# Fitting a minibinder to CheY

An arginine on a loop stands out at this site on chemotaxis protein CheY from Azospirillaceae, offering a positive charge, hydrogen-bond donors and a long stem to pack against. Around it lie helices and strands rich in nonpolar side chains. Every structure and outcome described here was computed, and none was measured in an assay.

Target sequence: MPVAESVRVICVDDQESMLRLHRYAFAQLGIKMVTECTSAAAALEAVRSSDFHLMTLDWNMPGTDGLTLFKMLRGNPKTAKLPIVMVTGNAEEHSVKTAIAAGVRLFLKKPVAVKDLKIRVEAAIGKLT

Starting minibinder, 85 residues: MTEERKREIIDVMWKYLTKYYKLDSSEEEKIEYIVKKLKKYAKKIGLTKEEFLEVYDEMKEKYFSLEIIKKQFEKIFEELKKRLN

In silico complex, binder last:
């Protein structure tokens, strides 16, 4: 069982206000090692230079969107097994089938609630201690 | 059931659920194909009905967070449930 204080998370969302909300939600779970990225390019550099236990990934981002980044990460052996929680708003529901076909298993609907985040984190990496 | 066995079963279930959305067939043909493959897998590993229900409940709780996912996957899992002893 992972110890929450040892968990390293990367959060990817072009909106800094959403990254701040995710950081607060993770802190409520005892997860304090949170790397925040505002673009797919920043996320790719971060995973290249560091190891993470989990990524939260916003779907709607300008330039390279979340599903495209997901596919890139799965195509790279270093990150192919990185657990990823796709964060989605209301408008992406009709596209959910496409994400599942690409291999996405975990979704978190905005607004992010701590209880829902905990369920998805524990599905991805096991029960927190 | 061990957590390792449960995760392995969930991985296989997800593999076929992913494949459902890649198939270019009628809905009925896709469901039949997926359920037939999952039943064959279940027989091969000796999956008990208790184990299936435990996996199904965990997937509903942890993975079926969006309504569209829930509706489609429950249809597949309910059909599989009928075909298990």
């Amino acid at each position: 069982m992972p110890v929450a204080e040892s968990v390293r998370v990367i959060c990817v969302d072009d909106q800094e206000s959403m990254l701040r909300l995710h950081r607060y939600a993770f802190a409520q779970l005892g997860i304090k090692m949170v790397t925040e990225c505002t673009s797919a390019a920043a996320a790719l550099e971060a995973v290249r230079s560091s190891d993470f236990h989990l990524m939260t990934l916003d779907w709607n981002m300008p330039g390279t969107d979340g599903l495209t980044l997901f596919k890139m990460l799965r195509g790279n052996p270093k990150t192919a097994k990185l657990p990823i929680v796709m964060v989605t708003g209301n408008a992406e529901e009709h596209s959910v089938k496409t994400a599942i076909a690409a291999g996405v298993r975990l979704f978190l609907k905005k607004p992010v609630a701590v209880k829902d985040l905990k369920i998805r984190v524990e599905a991805a990496i096991g029960k927190l201690t | 059931m061990t957590e390792e066995r449960k995760r392995e079963i969930i991985d296989v279930m997800w593999k076929y659920l992913t494949k459902y959305y890649k198939l270019d067939s009628s809905e009925e043909e896709k469901i039949e194909y997926i359920v037939k493959k999952l039943k064959k897998y279940a027989k091969k590993i000796g999956l008990t009905k208790e184990e299936f229900l435990e996996v199904y409940d965990e997937m509903k709780e942890k993975y079926f967070s969006l309504e569209i996912i829930k509706k489609q996957f429950e249809k597949i899992f309910e059909e599989l449930k009928k075909r298990l002893n």

At the start, the binder's first helix lay against target Lys97, Ile100, Ala101 and that arginine, Arg105. Its third helix met Arg105, Leu106, Arg120 and Ala123, while the following loop and fourth helix covered Thr88, Val96, Ile100 and Phe107. Throughout, residues numbered 88 or higher belong to the target, and lower numbers to the binder.

## 1. Glutamate 61 to aspartate and tyrosine 63 to arginine

Both positions lay in the third helix. The backbone of Glu61 hydrogen-bonded to target Arg120, and Tyr63 packed against Arg105, Leu106 and Ala123. The two changes together: a far worse predicted binder.

No reliable bound arrangement emerged. An arginine beside Arg105 could have caused charge repulsion, but this round could not separate the changes, and the starting design stayed.

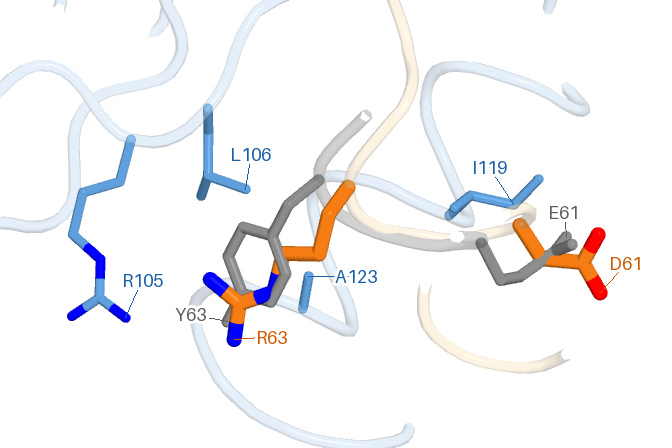
Tyrosine 63 to arginine and glutamate 61 to aspartate near target Arg105, Leu106, Ile119 and Ala123, with old side chains gray, new ones orange and target residues blue. Each close-up shows one of several predicted models, with close polar atoms joined by dashes; the discussion ignores those that don't recur across predictions.

## 2. Aspartate 11 to tyrosine and tyrosine 21 to lysine

In the first helix, Asp11 formed a salt bridge with target Arg105, and Tyr21 rested on Lys97 and Ile100. With both changes, the binder was predicted to grip the target far worse.

Its position on the target was again uncertain. The pair removed a favorable charge and put a positive one near Lys97, either of which might have hurt. Neither change was kept.

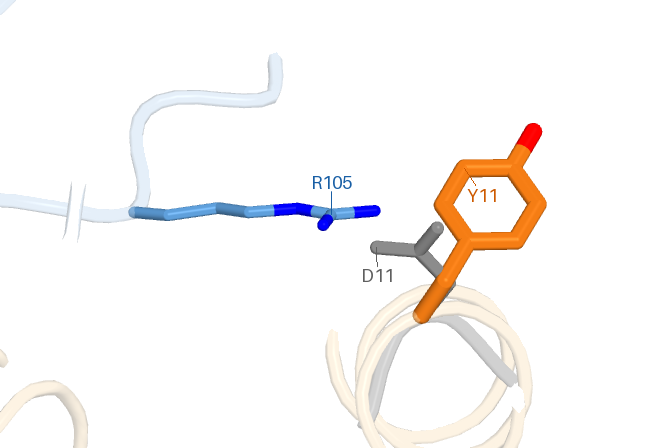
Aspartate 11 to tyrosine beside target Arg105, with the variant overlaid on the earlier design's pose.

## 3. Arginine 7 to alanine

Arg7, early in the first helix, had no lasting contact with the target. According to the prediction, the alanine variant bound about as well as the starting design.

Ala7 made no steady contact either, and binder Tyr63 left Ala123. The arginine seemed dispensable, but removing it brought no gain, so the change was dropped.

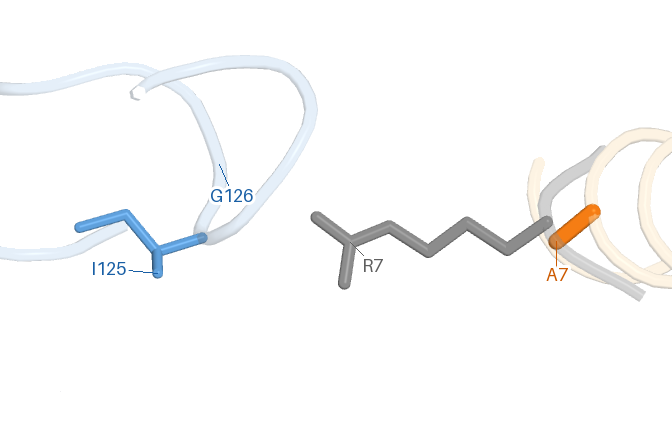
Arginine 7 to alanine, with target Ile125 and Gly126.

## 4. Tyrosine 21 to isoleucine

Tyr21 set its ring against target Lys97 and Ile100 from the first helix. Engineered into the starting design, isoleucine tightened predicted binding.

Ile21 kept Lys97 but no longer reached Ile100, so added contact did not explain the gain. A compact, branched side chain may have sat more comfortably on the lysine's hydrocarbon stem. This became the best design so far.

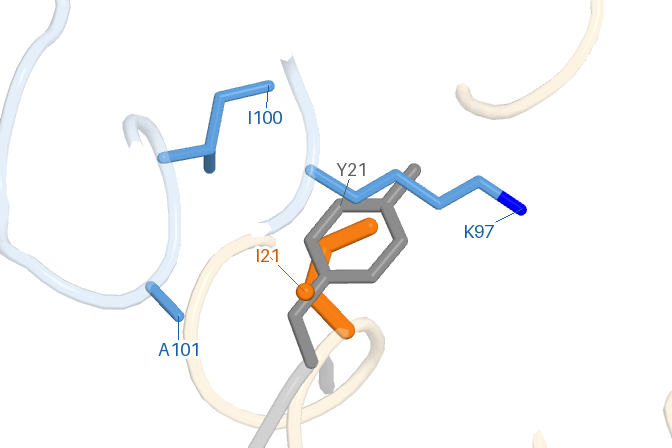
Tyrosine 21 to isoleucine, with target Lys97, Ile100 and Ala101.

## 5. Isoleucine 21 to leucine and phenylalanine 73 to tryptophan

Ile21 touched target Lys97, while Phe73 in the fourth helix lay on Ile100. Modelled binding after these changes was much weaker.

Leu21 touched Lys97 and Ile100, Trp73 stayed on Ile100, and binder Ile68 picked up Glu93. Crowding around Ile100 was a possible cause, though neither change could be blamed alone. Both were discarded.

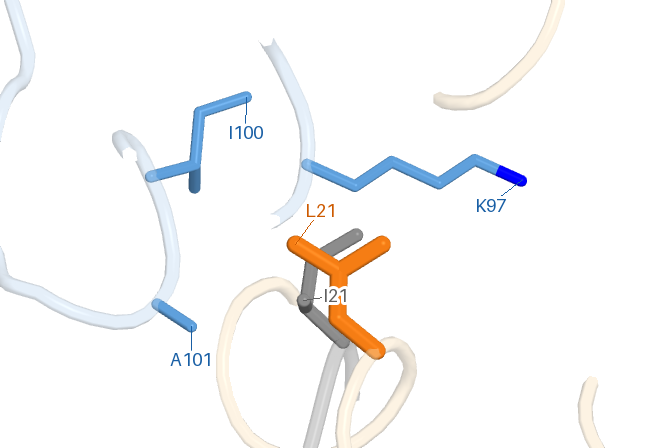
Isoleucine 21 to leucine, with target Lys97, Ile100 and Ala101.

## 6. Lysine 22 to leucine

Lys22 in the first helix leaned on target Ala101. Leucine in its place: a worse binder in the prediction.

Leu22 still touched Ala101, but binder Thr18 lost its contact there. The branched leucine may have fitted beside this small residue less easily than a flexible lysine. Lys22 stayed.

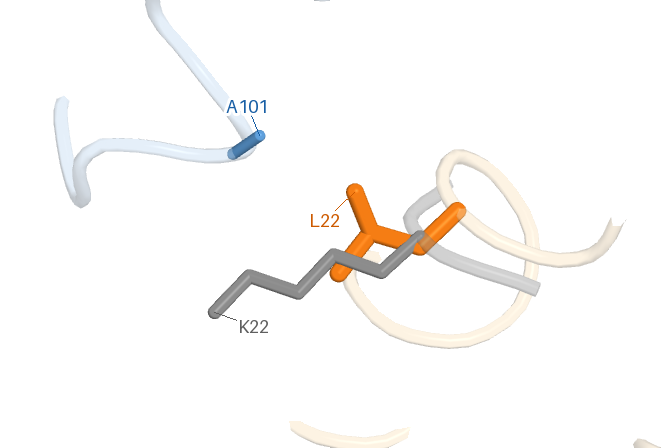
Lysine 22 to leucine beside target Ala101.

## 7. Tryptophan 14 to phenylalanine

Trp14, also in the first helix, packed against target Arg105. With phenylalanine, the binder was expected to grip the target about the same.

Phe14 held that contact, although binder Leu66 lost Val96. Either aromatic face could apparently support the arginine. With nothing gained, Trp14 was retained.

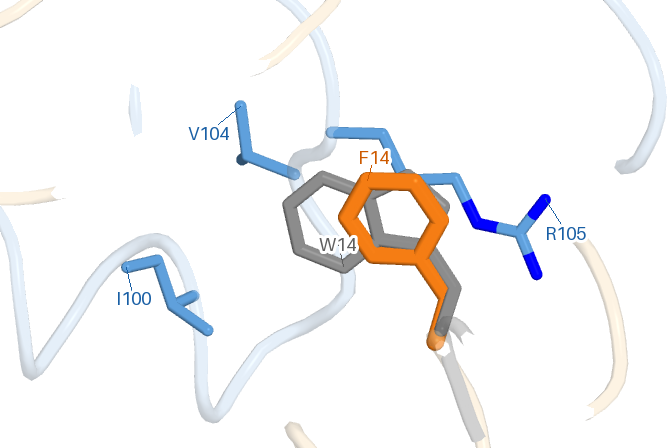
Tryptophan 14 to phenylalanine, with target Ile100, Val104 and Arg105.

## 8. Aspartate 11 to phenylalanine

Asp11 paired its negative charge with target Arg105. According to the prediction, the phenylalanine variant bound far worse than the best design so far.

Phe11 found no steady partner. Binder Tyr63 also left Arg105, Thr18 left Ala101, and the backbone of Lys62 lost its hydrogen bond to Arg120. A bulky ring here seemed to unsettle the wider interface, consistent with the tyrosine in round 2. Asp11 stayed.

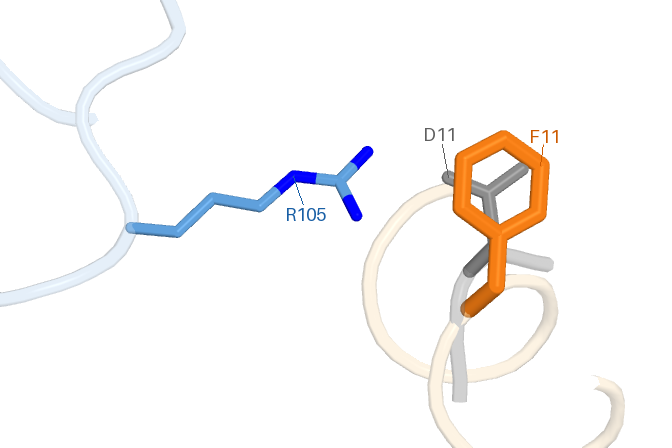
Aspartate 11 to phenylalanine beside target Arg105.

## 9. Serine 65 to tyrosine

Ser65, in the loop between the third and fourth helices, hydrogen-bonded to the backbone of target Phe107. Engineered into the best design so far, tyrosine loosened computed binding.

Tyr65 spread over Phe107, Leu108 and Lys109, and hydrogen-bonded to the Lys109 backbone instead. A small serine probably let the loop sit against this strand with less strain. The change was not kept.

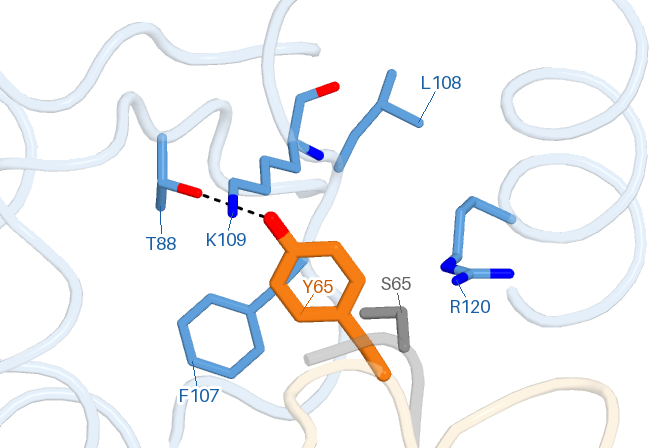
Serine 65 to tyrosine, with target Thr88, Phe107, Leu108, Lys109 and Arg120.

## 10. Arginine 7 to glutamine

Arg7 in the first helix still had no regular partner on the target. Predicted binding after the change to glutamine was stronger.

Gln7 had no partner either. Elsewhere, binder Thr18 gained a hydrogen bond to Arg105, the Asp11 salt bridge disappeared, and Leu66 left Val96. The effect was presumably indirect, and charge removal alone could not explain it, since alanine had made no difference. Gln7 joined Ile21 in the best design so far.

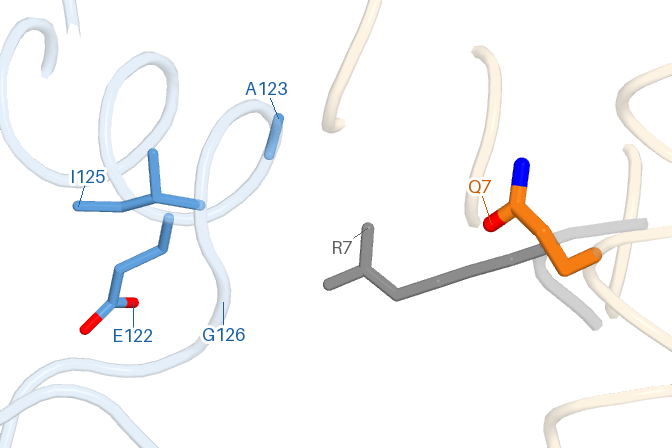
Arginine 7 to glutamine, with target Glu122, Ala123, Ile125 and Gly126.

## 11. Leucine 66 to phenylalanine

Leu66, in the binder's loop, now rested on target Phe107 and Lys109. Phenylalanine here: a much worse binder, as modelled.

Phe66 kept those partners and added Thr88, Glu93 and Val96. The Asp11 salt bridge returned and binder Ile69 reached Lys97, but Thr18 lost its hydrogen bond to Arg105, and Glu61 and Ser65 lost hold of Arg120. The larger ring may have shifted the binder out of its seat. Leu66 remained.

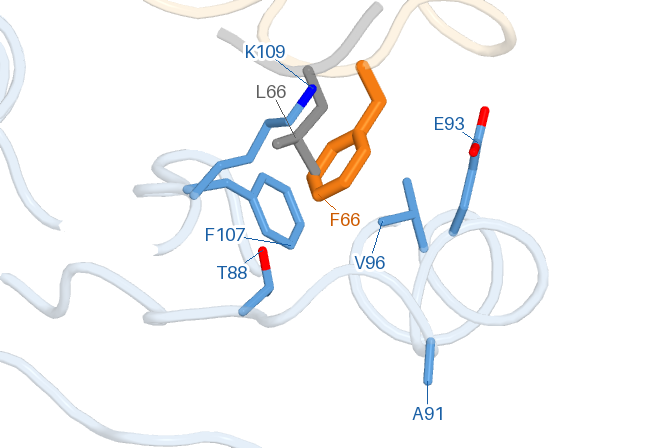
Leucine 66 to phenylalanine, with target Thr88, Ala91, Glu93, Val96, Phe107 and Lys109.

## 12. Glutamate 61 to aspartate

Glu61 in the third helix hydrogen-bonded to target Arg120 through its backbone. With aspartate, the binder was predicted to grip the target far worse.

That bond survived and Leu66 regained Val96, while Arg105 traded binder Thr18 for Asp11. Aspartate's shorter reach and poorer fit in helices might have mattered. The change was dropped, and its effect suggested that round 1 could not be blamed simply on Arg63.

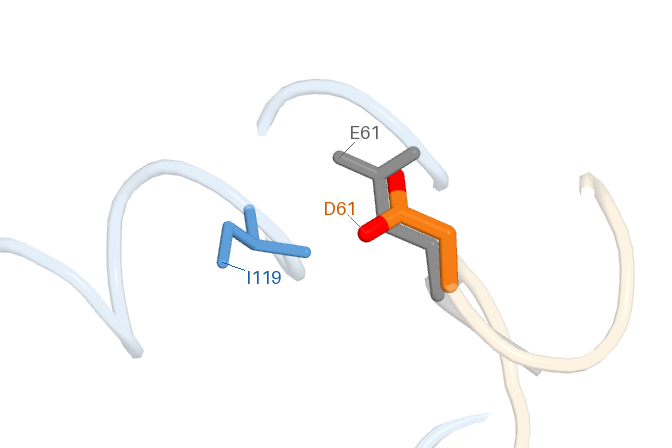
Glutamate 61 to aspartate beside target Ile119.

## 13. Leucine 66 to glutamine

The loop's Leu66 lay against target Phe107 and Lys109. According to the prediction, the glutamine variant bound far worse than the best design so far.

Gln66 touched Val96 and Phe107 but not Lys109. Binder Ser65 left Arg120, Ile68 left Val96, and Arg105 again swapped Thr18 for Asp11. A polar amide probably suited this nonpolar patch poorly. Taken with round 11, this suggested that both leucine's shape and its hydrophobicity mattered, and it stayed.

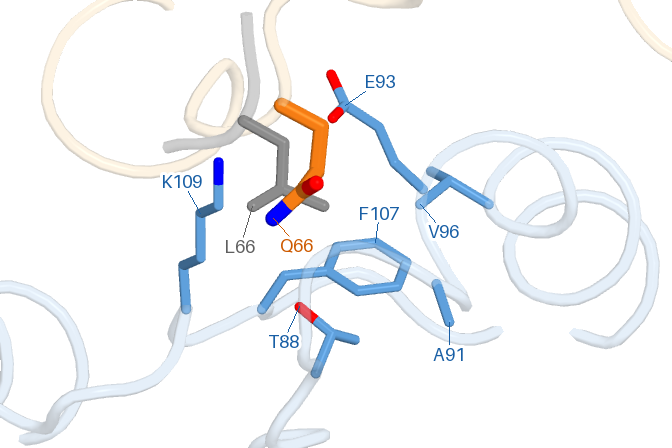
Leucine 66 to glutamine, with target Thr88, Ala91, Glu93, Val96, Phe107 and Lys109.

## 14. Lysine 62 to isoleucine and isoleucine 69 to valine

Lys62 in the third helix touched target Ala123, and Ile69 in the fourth covered Val96, Ile100 and Phe107. Engineered together into the best design so far, these changes tightened predicted binding.

Ile62 kept Ala123 and hydrogen-bonded to Arg120 through its backbone, while Val69 kept Val96 and Phe107. Binder Glu61 gained packing on Ile119 and Gln72 a hydrogen bond to Glu93, although Ser65 stopped packing on Arg120. Removing a positive charge near Arg120 may have helped, as may trimming position 69, but the credit could not be divided. Both changes were carried forward.

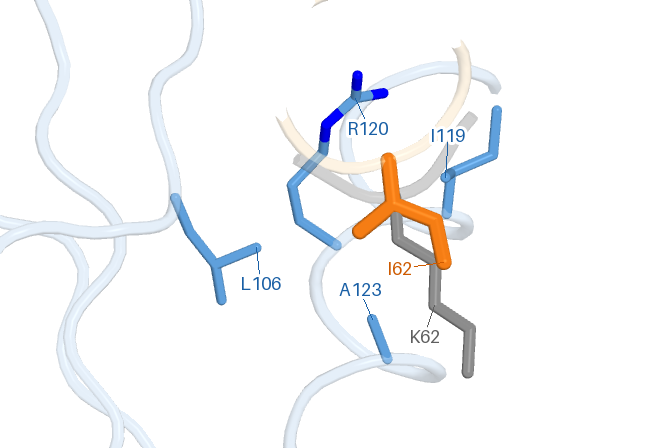
Lysine 62 to isoleucine, with target Leu106, Ile119, Arg120 and Ala123.

## 15. Glutamate 61 to isoleucine

Glu61 now packed on target Ile119 alongside its backbone bond to Arg120. Computed binding after the change to isoleucine was weaker.

Ile61 preserved both interactions, so the contacts did not explain the loss. Since aspartate had also fared poorly, glutamate's length, charge and preference for helices may all have contributed. Glu61 stayed.

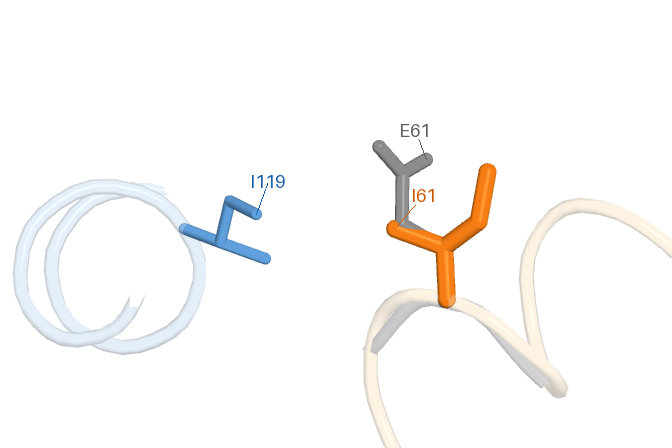
Glutamate 61 to isoleucine beside target Ile119.

## 16. Isoleucine 62 to tyrosine

Ile62 sat on target Ala123, with its backbone bonded to Arg120. Tyrosine at this position: a far worse predicted binder.

Tyr62 touched Ile119 and Ala123 but lost the backbone bond. Binder Glu61 left Ile119, Val69 moved from Phe107 to Ile100, and Gln72 left Lys97, while Asp11 regained Arg105 and Thr18 regained Ala101. The ring was probably too bulky for the third helix to stay seated, and Ile62 was retained.

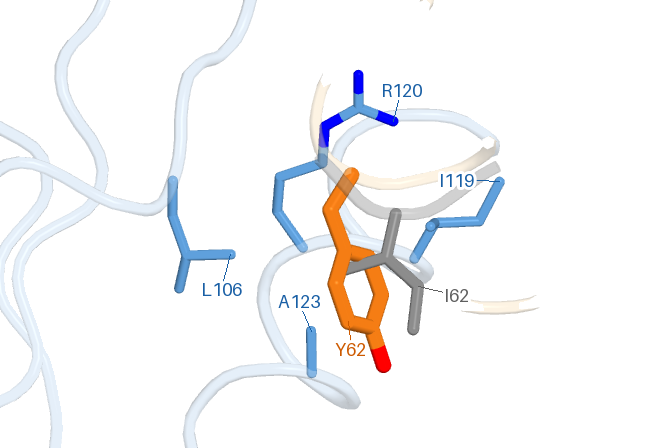
Isoleucine 62 to tyrosine, with target Leu106, Ile119, Arg120 and Ala123.

## The resulting design

The best design overall came from round 14 and carried Gln7, Ile21, Ile62 and Val69. It was predicted to bind far better than the starting design, with a confidently modelled interface.

Final sequence: MTEERKQEIIDVMWKYLTKYIKLDSSEEEKIEYIVKKLKKYAKKIGLTKEEFLEVYDEMKEIYFSLEIVKKQFEKIFEELKKRLN

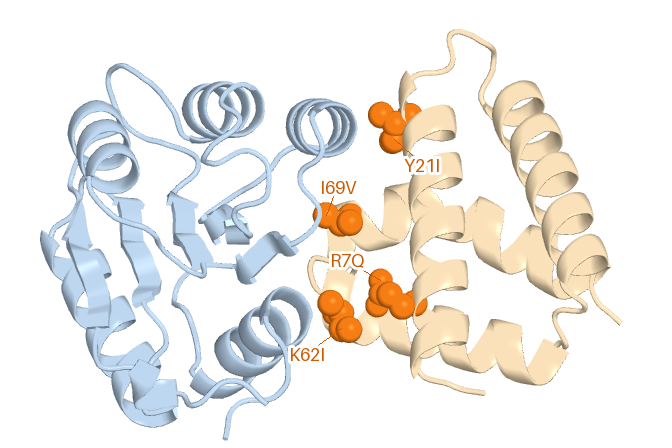
The final complex, with the target pale blue, the binder pale orange and side chains that differ from the start shown as orange spheres.

## What the predictions favor at this site

Around target Arg105, the predictions favored an aromatic residue at binder position 14, either tryptophan or phenylalanine, in a design where Tyr63 packed alongside and Thr18 supplied a hydrogen bond. Asp11 was worth keeping over an aromatic replacement, yet its salt bridge was absent from the best design and returned in several with much weaker predicted binding. Glutamine was preferred at position 7, apparently for indirect reasons.

Across Val96, Lys97, Ile100, Ala101 and Phe107, the favored side chains were mostly nonpolar and moderate in size: Ile21, Leu66 and Val69, with Phe73 on Ile100. Flexible Lys22 suited Ala101, and Gln72 offered a polar partner to Glu93. Near Ile119, Arg120 and Ala123, the predictions favored Glu61 and Ile62, with both backbones bonded to Arg120, and a small, polar Ser65 that also bonded to it in the final design. Ile62 and Val69 were supported only as a pair.

The changes to avoid were aromatic rings at 11, 62, 65 and 66, glutamine at 66, leucine at 22, and aspartate or isoleucine at 61. Larger side chains often touched more of this target while weakening predicted binding, so a close fit appeared to matter more than broad coverage.